Target, a four-helix bundle protein from Pseudomonadota: MTQKIRDHKDLEVWKKGKTLVKEIYLITAQFPPTEKYNLSSQMQRAAISIPANIAEGYMRASRKEYLQFLAIASGSASELETLIIIAAELGFIKPAQTIILSKTADDLRRMLFGLRQKLAQTPKPNTQNPIAA
Starting binder, a 119-residue nanobody: QVQLVESGGGLVQAGGSLRLSCAASGSIGDVLVMGWYRQAPGKQRELVATITSDDKTYYADSVKGRFTISRDNAKNTVYLQMNSLKPEDTAVYYCRHVTLDGARASDYWGQGTQVTVSS

Predicted starting complex, target first:
Amino acid sequence: MTQKIRDHKDLEVWKKGKTLVKEIYLITAQFPPTEKYNLSSQMQRAAISIPANIAEGYMRASRKEYLQFLAIASGSASELETLIIIAAELGFIKPAQTIILSKTADDLRRMLFGLRQKLAQTPKPNTQNPIAA
Amino acid sequence: QVQLVESGGGLVQAGGSLRLSCAASGSIGDVLVMGWYRQAPGKQRELVATITSDDKTYYADSVKGRFTISRDNAKNTVYLQMNSLKPEDTAVYYCRHVTLDGARASDYWGQGTQVTVSS
Repeated sequence: MTQKIRDHKDLEVWKKGKTLVKEIYLITAQFPPTEKYNLSSQMQRAAISIPANIAEGYMRASRKEYLQFLAIASGSASELETLIIIAAELGFIKPAQTIILSKTADDLRRMLFGLRQKLAQTPKPNTQNPIAA
Repeated sequence: QVQLVESGGGLVQAGGSLRLSCAASGSIGDVLVMGWYRQAPGKQRELVATITSDDKTYYADSVKGRFTISRDNAKNTVYLQMNSLKPEDTAVYYCRHVTLDGARASDYWGQGTQVTVSS
């Protein structure tokens, strides 16, 4: 009935990305001091990039640009998942925490995939003329 | 321009208590993470405690059980209650706010407040 307000803050994928940022900052606070400047920084940057690119893409007028920013966000989610695995293998994250964080990153990738698929499947406007070069 | 302002530092005898607070001097975006760091002379800045906007916390082992981080979301203010202070807690204490407002992420630091614990 009433149309949902189209603001990136209403997107479930943006909200979940924001939650993941908080979890990454919390977990990287536990890392050994020698890793706070390299691995933890990379994880924090990758985490922030997810909701930031969702928001940037949402505000673009072009569907093509929106899809490009969502692809960047999806790439950042994959990067973060890899970094979570590395941190776990180094012993910086406990197994139970690793499962939870990895599932959250994977859920984000799935949500981004679904959104990108929906946008890519939107029918093109029907025109009177045949294909222009 | 947003500035973080720490207060509550000072000189205290070992075993004493101090409460630090840190407030933004202007409009700040959606705060996701707040924290306290410290730097003793000749040492690197280290994390003391952190709290998320949904009240999840972490403490460095050196302060666990003695320090409590808390916040007031309405005022974007973070606090550090420091009990059972030791001379090794002597440092400049800095607050940090990490915000995300749409596509814009910001990382704010305060100028620091001195805590000195005499034996």

Every effect on binding described here comes from a structure prediction model, and so do the structures; nothing has been measured in a laboratory. Residues are numbered sequentially along each chain, not by an antibody scheme.

The site on the target is mostly helical. Lys18, Val21, Lys22, Glu23, Tyr25, Leu26, Ala29 and Gln30 form one stretch, with Trp14 near its start; Ile48, Pro51, Ala52, Ala55 and Glu56 form another. It is a greasy surface with charges around it. In the starting model, the binder's Leu32 and Val33 (CDR1) cover Lys18, Val21, Lys22 and Tyr25. In CDR2, Thr52 packs against Lys22 and Leu26, Ser53 hydrogen-bonds to Lys22, Lys56 pairs with Glu23, and Tyr58 lies on Ala29 and Gln30. In CDR3, Val98 meets Tyr25, Leu100 meets Pro51 and Ala103 meets Glu56. Framework Leu47 adds contact with Ala29.

Each round starts from the baseline, the best design so far, and its swaps are kept only if the prediction favors them.

## Round 1: positions 50, 102 and 103

According to the prediction, the Thr50→Val + Gly102→Leu + Ala103→Val variant binds the target better than the baseline, so all three swaps are carried forward. In CDR2, residue 50 stays only loosely near Leu26 and Ala29. In CDR3, Gly102 merely skirts the second helical stretch, whereas Leu102 packs on Trp14 and Ala55. Residue 103 loses its contact with Glu56. The gain may come from the greasy surface Leu102 adds, though the three swaps are not separated.

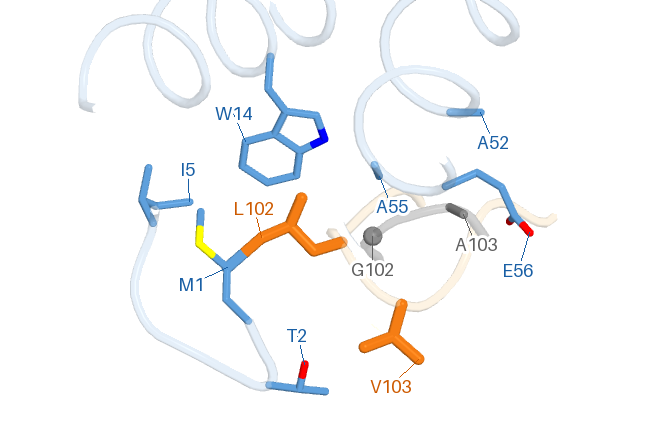
Close-up of Gly102→Leu and Ala103→Val, old side chains gray, new ones orange and target residues blue, including Trp14, Ala52, Ala55 and Glu56. These views use one predicted model apiece and draw its polar contacts as dashes; some don't hold up in repeat predictions, and the text doesn't count them.

## Round 2: positions 58 and 98

What happens to predicted binding with Tyr58→Val + Val98→Ile is that it stays about level, and the baseline stands. Tyr58, in CDR2, packs on the target's Ala29 and Gln30; Val58 keeps both and adds Leu26. In CDR3, residue 98 rests on Tyr25 either way. One greasy side chain replaces another at 98, which probably explains why little changes there.

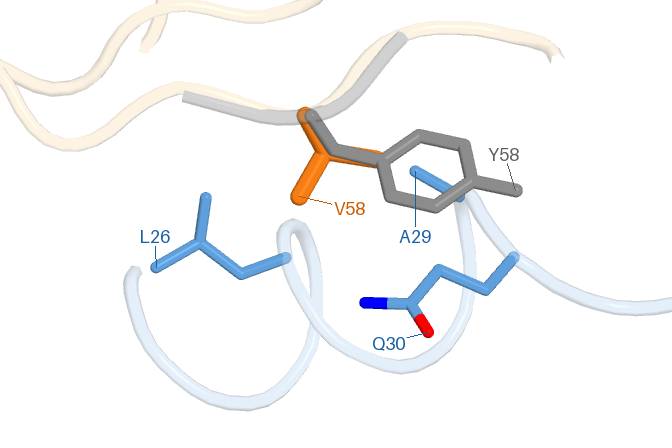
Close-up of Tyr58→Val with the target's Leu26, Ala29 and Gln30.

## Round 3: positions 50, 54 and 102

It is Val50→Thr + Asp54→Glu + Leu102→Gly that is being evaluated, and the resulting binder is predicted to be a far looser one than the baseline. Before the change, Val50 sits near Leu26 and Ala29, Asp54 (CDR2) forms a salt bridge with Lys22, and Leu102 packs on Trp14 and Ala55. Afterwards the model cannot place the binder with confidence, so the new contacts are unknown. Returning a polar threonine to a greasy neighborhood may contribute.

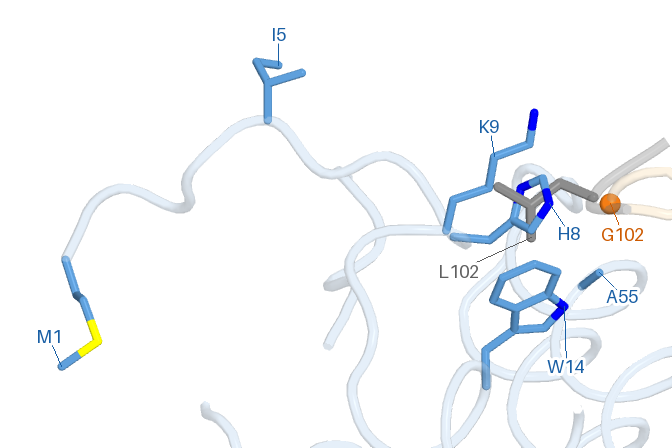
Close-up of Leu102→Gly with the target's Trp14, Ala55, His8 and Ile5.

## Round 4: positions 52, 54 and 58

If Thr52→Asp + Asp54→Phe + Tyr58→Lys is introduced, the predicted verdict for binding is a large impairment. All three positions are in CDR2. In the baseline, Thr52 packs on Lys22 and Leu26, Asp54 pairs with Lys22, and Tyr58 covers Ala29 and Gln30. No dependable arrangement emerges for the variant. Phenylalanine cannot replace the negative charge that Asp54 offers Lys22, a likely part of the loss.

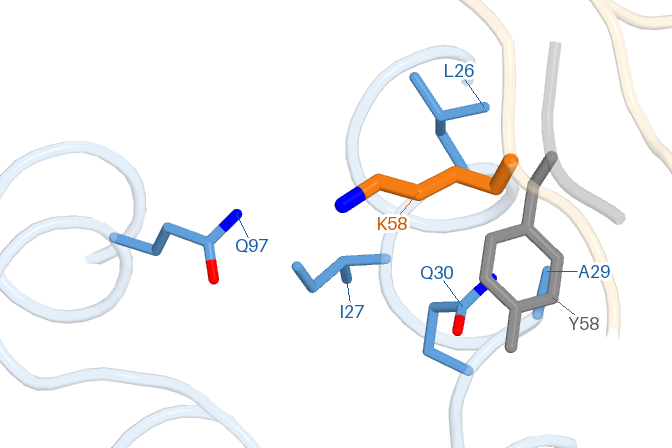
Close-up of Tyr58→Lys with the target's Leu26, Ala29, Gln30 and Gln97.

## Round 5: positions 30, 56 and 58

According to the prediction, the Asp30→Leu + Lys56→Gln + Tyr58→Leu variant binds the target far worse than the baseline. Asp30, in CDR1, hovers near Lys18; Lys56 lies along Leu26, close to Glu23; Tyr58 packs on Ala29 and Gln30. What replaces these contacts is unclear, because the predicted pose is unreliable. Glutamine at 56 has no positive charge to offer Glu23, which plausibly hurts.

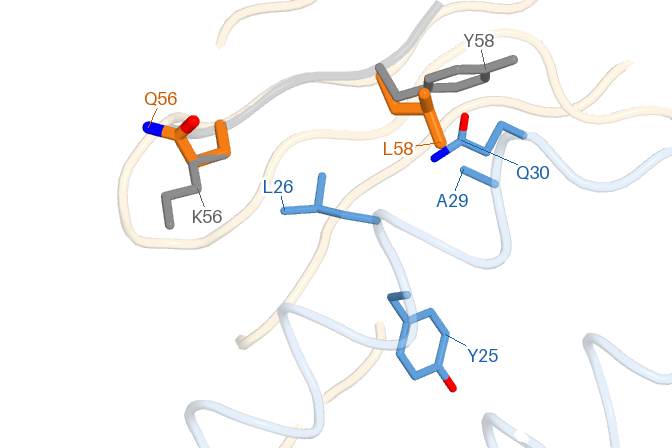
Close-up of Tyr58→Leu and Lys56→Gln, laid onto the earlier design's pose, with the target's Tyr25, Leu26, Ala29 and Gln30.

## Round 6: positions 56 and 102

What happens to predicted binding with Lys56→Thr + Leu102→Gly is that it goes down sharply. The baseline's Lys56 packs on Leu26, and its Leu102 packs on Trp14 and Ala55. The model gives no trustworthy view of either replacement. Threonine, like glutamine, lacks the positive charge that suits Glu23, though glycine at 102 may share the blame.

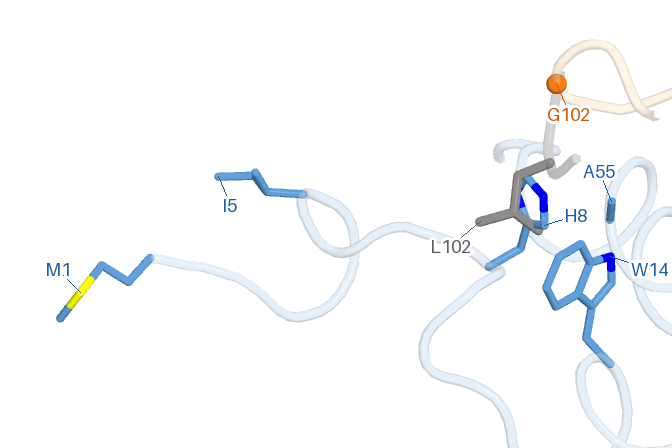
Close-up of Leu102→Gly with the target's Trp14, Ala55, His8 and Ile5.

## Round 7: positions 53, 54 and 58

It is Ser53→Ile + Asp54→Glu + Tyr58→Gln that is being evaluated, and the resulting binder is predicted to be a looser one than the baseline. All three residues are in CDR2. Ser53 hydrogen-bonds to Lys22, but Ile53 only grazes it. Glu54 keeps the salt bridge to Lys22, and Gln58 still covers Ala29 and Gln30 while reaching Leu26. Most contacts survive, so the lost hydrogen bond is the likeliest explanation.

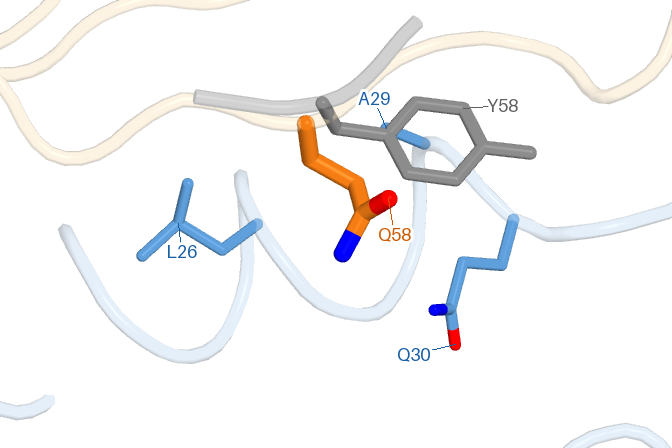
Close-up of Tyr58→Gln with the target's Leu26, Ala29 and Gln30.

## Round 8: positions 32, 52 and 53

If Leu32→Tyr + Thr52→Ser + Ser53→Asn is introduced, the predicted verdict for binding is a severe impairment. In the baseline, Leu32 (CDR1) nestles against Lys18, Val21 and Lys22, Thr52 packs on Lys22 and Leu26, and Ser53 hydrogen-bonds to Lys22. None of these can be traced in the variant, whose pose is too uncertain. Tyrosine may simply be too bulky where leucine fits.

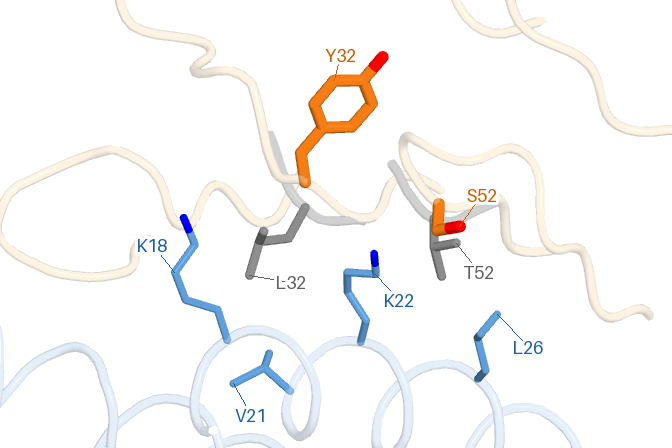
Close-up of Leu32→Tyr and Thr52→Ser with the target's Lys18, Val21, Lys22 and Leu26.

## Round 9: positions 30 and 58

According to the prediction, the Asp30→Arg + Tyr58→Leu variant binds the target much worse than the baseline. Asp30 lies loosely near Lys18, and Tyr58 packs on Ala29 and Gln30. The variant's own contacts cannot be read with confidence. Arginine at 30 would bring a positive charge toward the positive Lys18, a plausible source of repulsion.

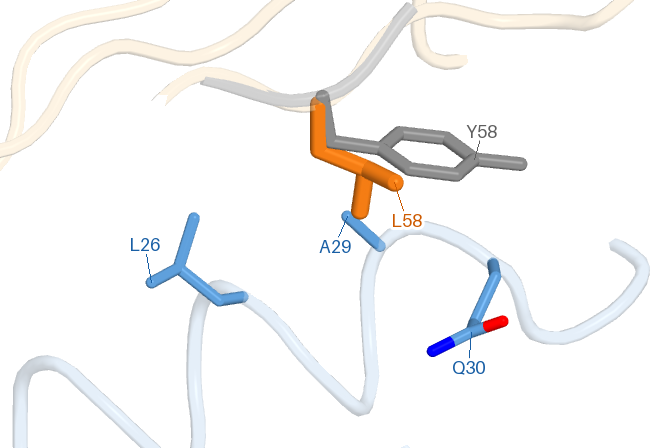
Close-up of Tyr58→Leu, laid onto the earlier design's pose, with the target's Leu26, Ala29 and Gln30.

## Round 10: positions 56 and 58

What happens to predicted binding with Lys56→Arg + Tyr58→Ala is that it goes up, and both swaps join the baseline. Arg56 packs on Leu26 as Lys56 does and shows a salt bridge with Glu23, despite sitting close to the like-charged Lys22. Ala58 gives up Ala29 and Gln30 but touches Leu26. Nearby, Val50 now packs on Tyr25 and Leu26, and Arg96 hydrogen-bonds to Tyr25. The smaller residue at 58 may let CDR2 settle closer, but the pair is not separated.

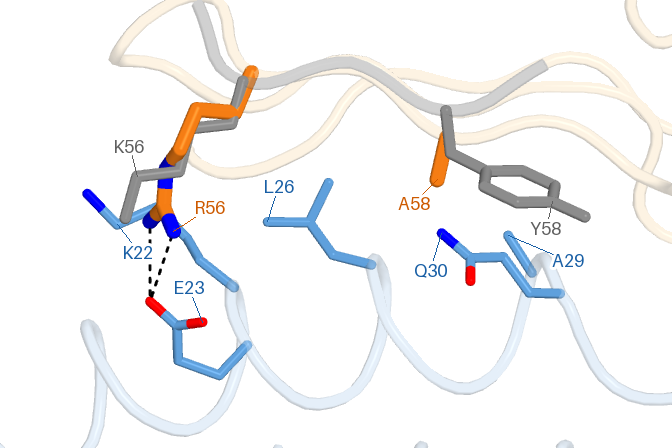
Close-up of Tyr58→Ala and Lys56→Arg with the target's Lys22, Glu23, Leu26, Ala29 and Gln30.

## Round 11: positions 33, 54 and 100

It is Val33→Thr + Asp54→Tyr + Leu100→Ile that is being evaluated, and the resulting binder is predicted to be a far looser one than the baseline. Val33 (CDR1) packs on Lys22 and Tyr25, and Asp54 pairs with Lys22. Leu100 (CDR3) packs on Lys18, Val21, Pro51 and Ala52, while its backbone hydrogen-bonds to Lys18. The replacements have no reliable placement. Losing the negative charge at 54 is one probable cost.

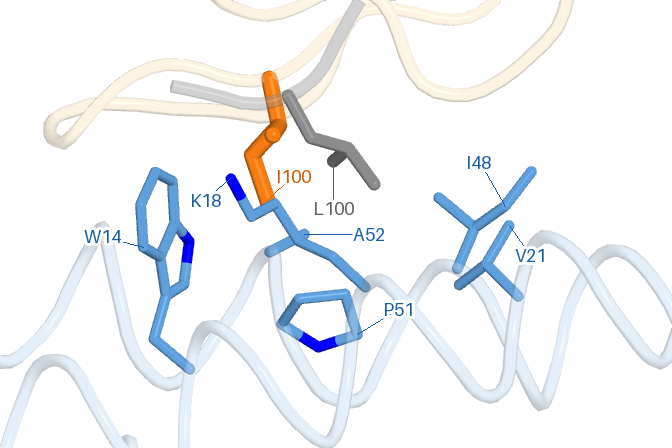
Close-up of Leu100→Ile with the target's Trp14, Lys18, Val21, Ile48, Pro51 and Ala52.

## Round 12: positions 33, 57 and 105

If Val33→Tyr + Thr57→Gln + Ala105→Ser is introduced, the predicted verdict for binding is a marked impairment. Val33 packs on Lys22 and Tyr25, Thr57 (CDR2) passes near Leu26, and Ala105 (CDR3) packs on Ala52. The model is too unsure of the variant to show what takes over. Tyrosine is much larger than valine and may crowd this spot.

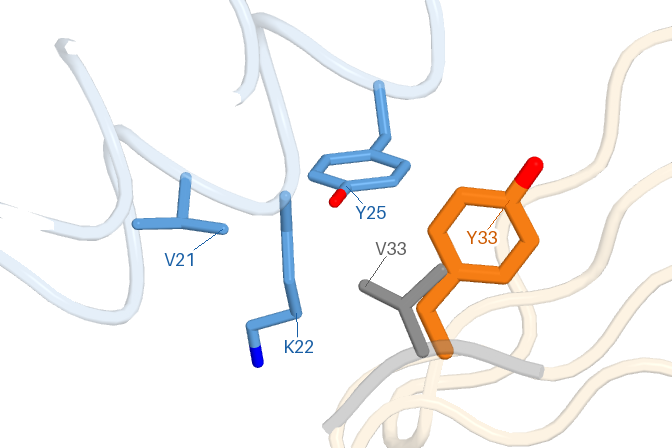
Close-up of Val33→Tyr with the target's Val21, Lys22 and Tyr25.

## Round 13: positions 96, 102 and 103

According to the prediction, the Arg96→Lys + Leu102→Gly + Val103→Ala variant binds the target better than the baseline, and all three CDR3 swaps are carried forward. This restores the starting residues at 102 and 103. Lys96 only brushes Tyr25, losing Arg96's hydrogen bond, and Gly102 no longer packs on Trp14. Ala103, however, packs on Ala55 and Glu56, where Val103 merely neared Met59. A small residue at 103 may fit better here, but with several other contacts lost, the gain is not fully explained.

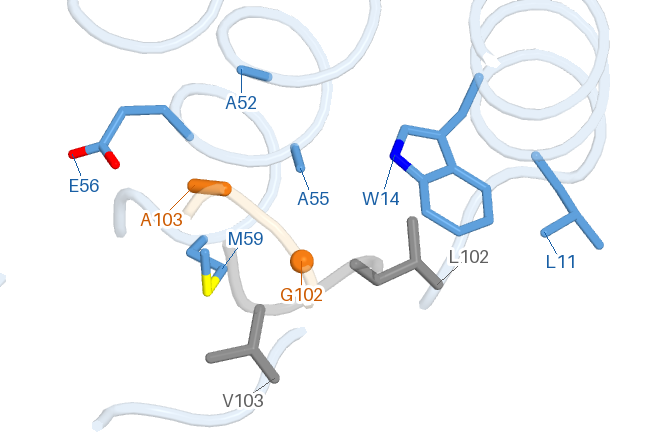
Close-up of Leu102→Gly and Val103→Ala with the target's Trp14, Ala52, Ala55, Glu56 and Met59.

## Round 14: positions 56, 96 and 98

What happens to predicted binding with Arg56→Lys + Lys96→Trp + Val98→Ala is that it drops steeply. Lys56 keeps both the salt bridge with Glu23 and the packing on Leu26, and Trp96 now packs on Tyr25. Ala98 barely reaches Tyr25, where Val98 packs firmly. That lost greasy contact is a reasonable suspect, but it seems small for so large a fall.

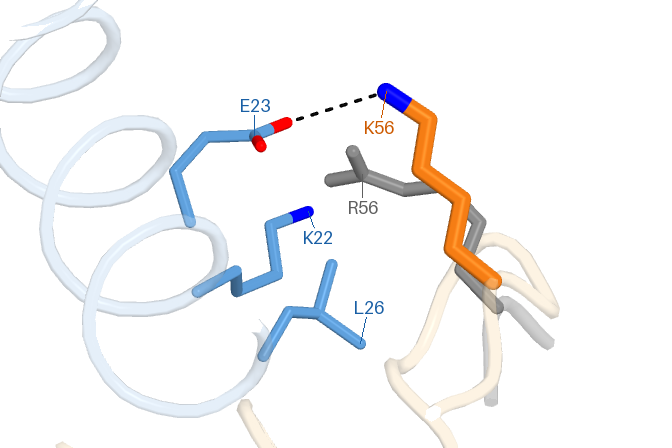
Close-up of Arg56→Lys with the target's Lys22, Glu23 and Leu26.

## Round 15: positions 32, 59 and 103

It is Leu32→Trp + Tyr59→Ile + Ala103→Val that is being evaluated, and the resulting binder is predicted to be a far looser one than the baseline. Trp32 keeps only a glancing touch on Lys22, losing Leu32's packing on Lys18 and Val21. Residue 59, in CDR2, stays loosely by Ala29 and Gln30. Val103 leaves Ala55 and Glu56 for Thr2 and Met59, and Ser53 loses its hydrogen bond to Lys22. Tryptophan's bulk at 32 probably disturbs the fit.

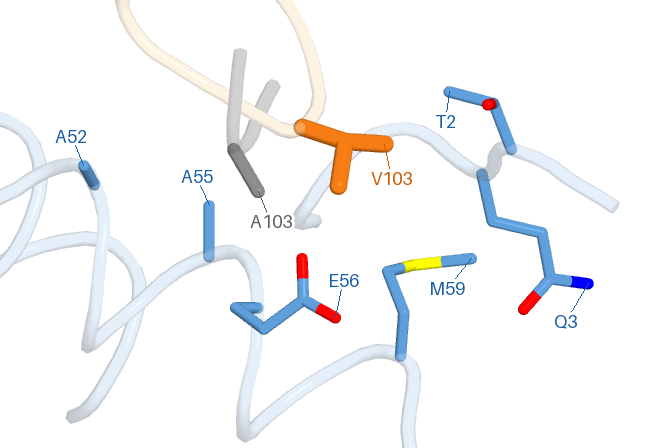
Close-up of Ala103→Val with the target's Thr2, Ala52, Ala55, Glu56 and Met59.

## Round 16: positions 58 and 105

If Ala58→Leu + Ala105→Glu is introduced, the predicted verdict for binding is a heavy impairment. Leu58 packs on Ala29 and Gln30 instead of Leu26, and Val50 loses Leu26 as well. Ala105 sits loosely by Ile48, while Glu105 has no steady contact. Ala103 also lets go of Ala55. A charged side chain beside greasy Ile48 is a poor match, which may be part of the problem.

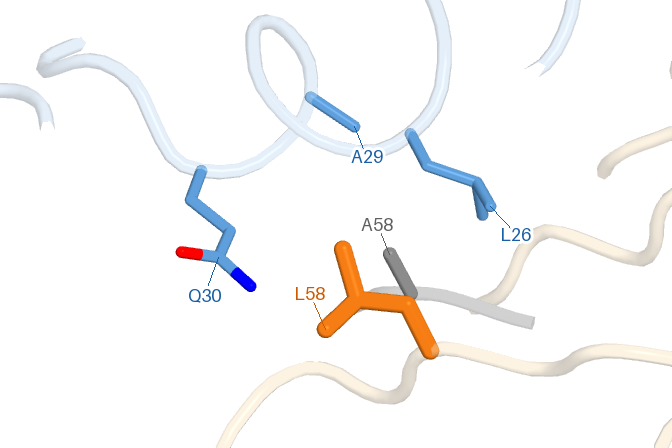
Close-up of Ala58→Leu with the target's Leu26, Ala29 and Gln30.

## Round 17: positions 58 and 98

According to the prediction, the Ala58→Lys + Val98→Ser variant binds the target far worse than the baseline. Ala58 packs on Leu26 and Val98 on Tyr25; with both replaced, no pose can be trusted. Serine is smaller and more polar than valine, so it probably makes a weaker partner for Tyr25's ring.

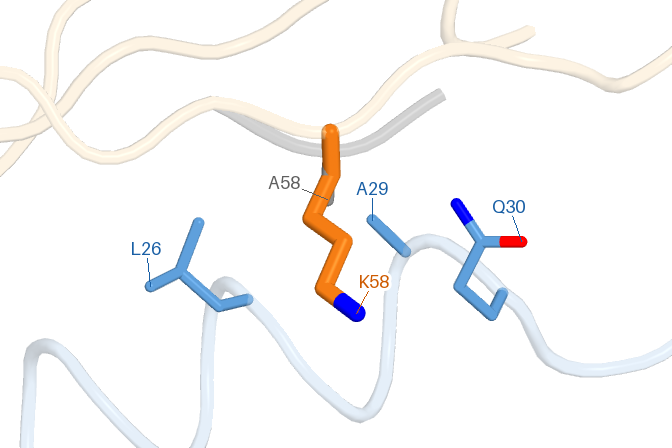
Close-up of Ala58→Lys with the target's Leu26, Ala29 and Gln30.

## The final design

The best design is the baseline set in round 13, predicted to bind far better than the start. It differs by Thr50→Val, Lys56→Arg, Tyr58→Ala and Arg96→Lys.

Final binder: QVQLVESGGGLVQAGGSLRLSCAASGSIGDVLVMGWYRQAPGKQRELVAVITSDDRTAYADSVKGRFTISRDNAKNTVYLQMNSLKPEDTAVYYCKHVTLDGARASDYWGQGTQVTVSS

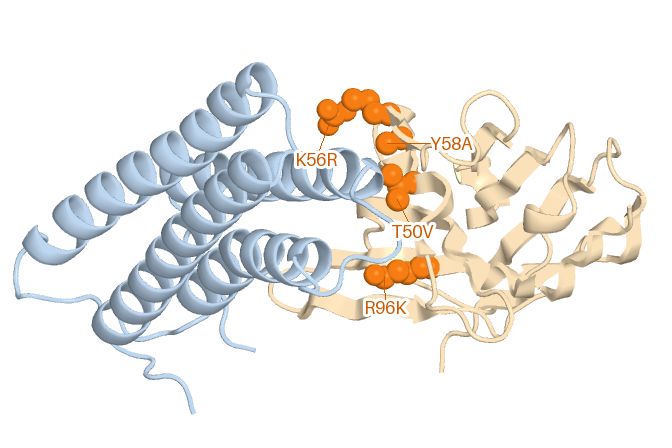
The whole final complex, target pale blue and binder pale orange, with the side chains that differ from the start as orange spheres.

## What this target wants from a binder

Every round changes at least two residues, so these lessons are what the predictions favor, not proven single effects.

In CDR1, they favor leucine at 32 and valine at 33, medium-sized greasy residues against Lys18, Val21, Lys22 and Tyr25. Sets with tyrosine or tryptophan at 32, or threonine or tyrosine at 33, all fall far behind. Asp30 is best left negative near Lys18.

In CDR2, Asp54 and Ser53 both engage Lys22, and no set that changes either one gains. Even glutamate at 54, which can keep the salt bridge, appears only in losing sets. Position 56 wants a positive charge for Glu23: arginine arrives in a winning pair, while glutamine and threonine appear in heavy losses. Valine suits position 50, near Leu26. At 58, alanine is favored and valine is tolerated in an earlier baseline, but sets with leucine or lysine fail badly.

In CDR3, position 98 needs a greasy side chain of valine's or isoleucine's size for Tyr25, and Leu100 is best kept against Lys18, Pro51 and Ala52. Positions 102 and 103 depend on context: leucine and valine come in with one gain, glycine and alanine with another. Avoid bulk in the CDR1 contacts, lost charges opposite Lys22 and Glu23, and a charged residue at 105.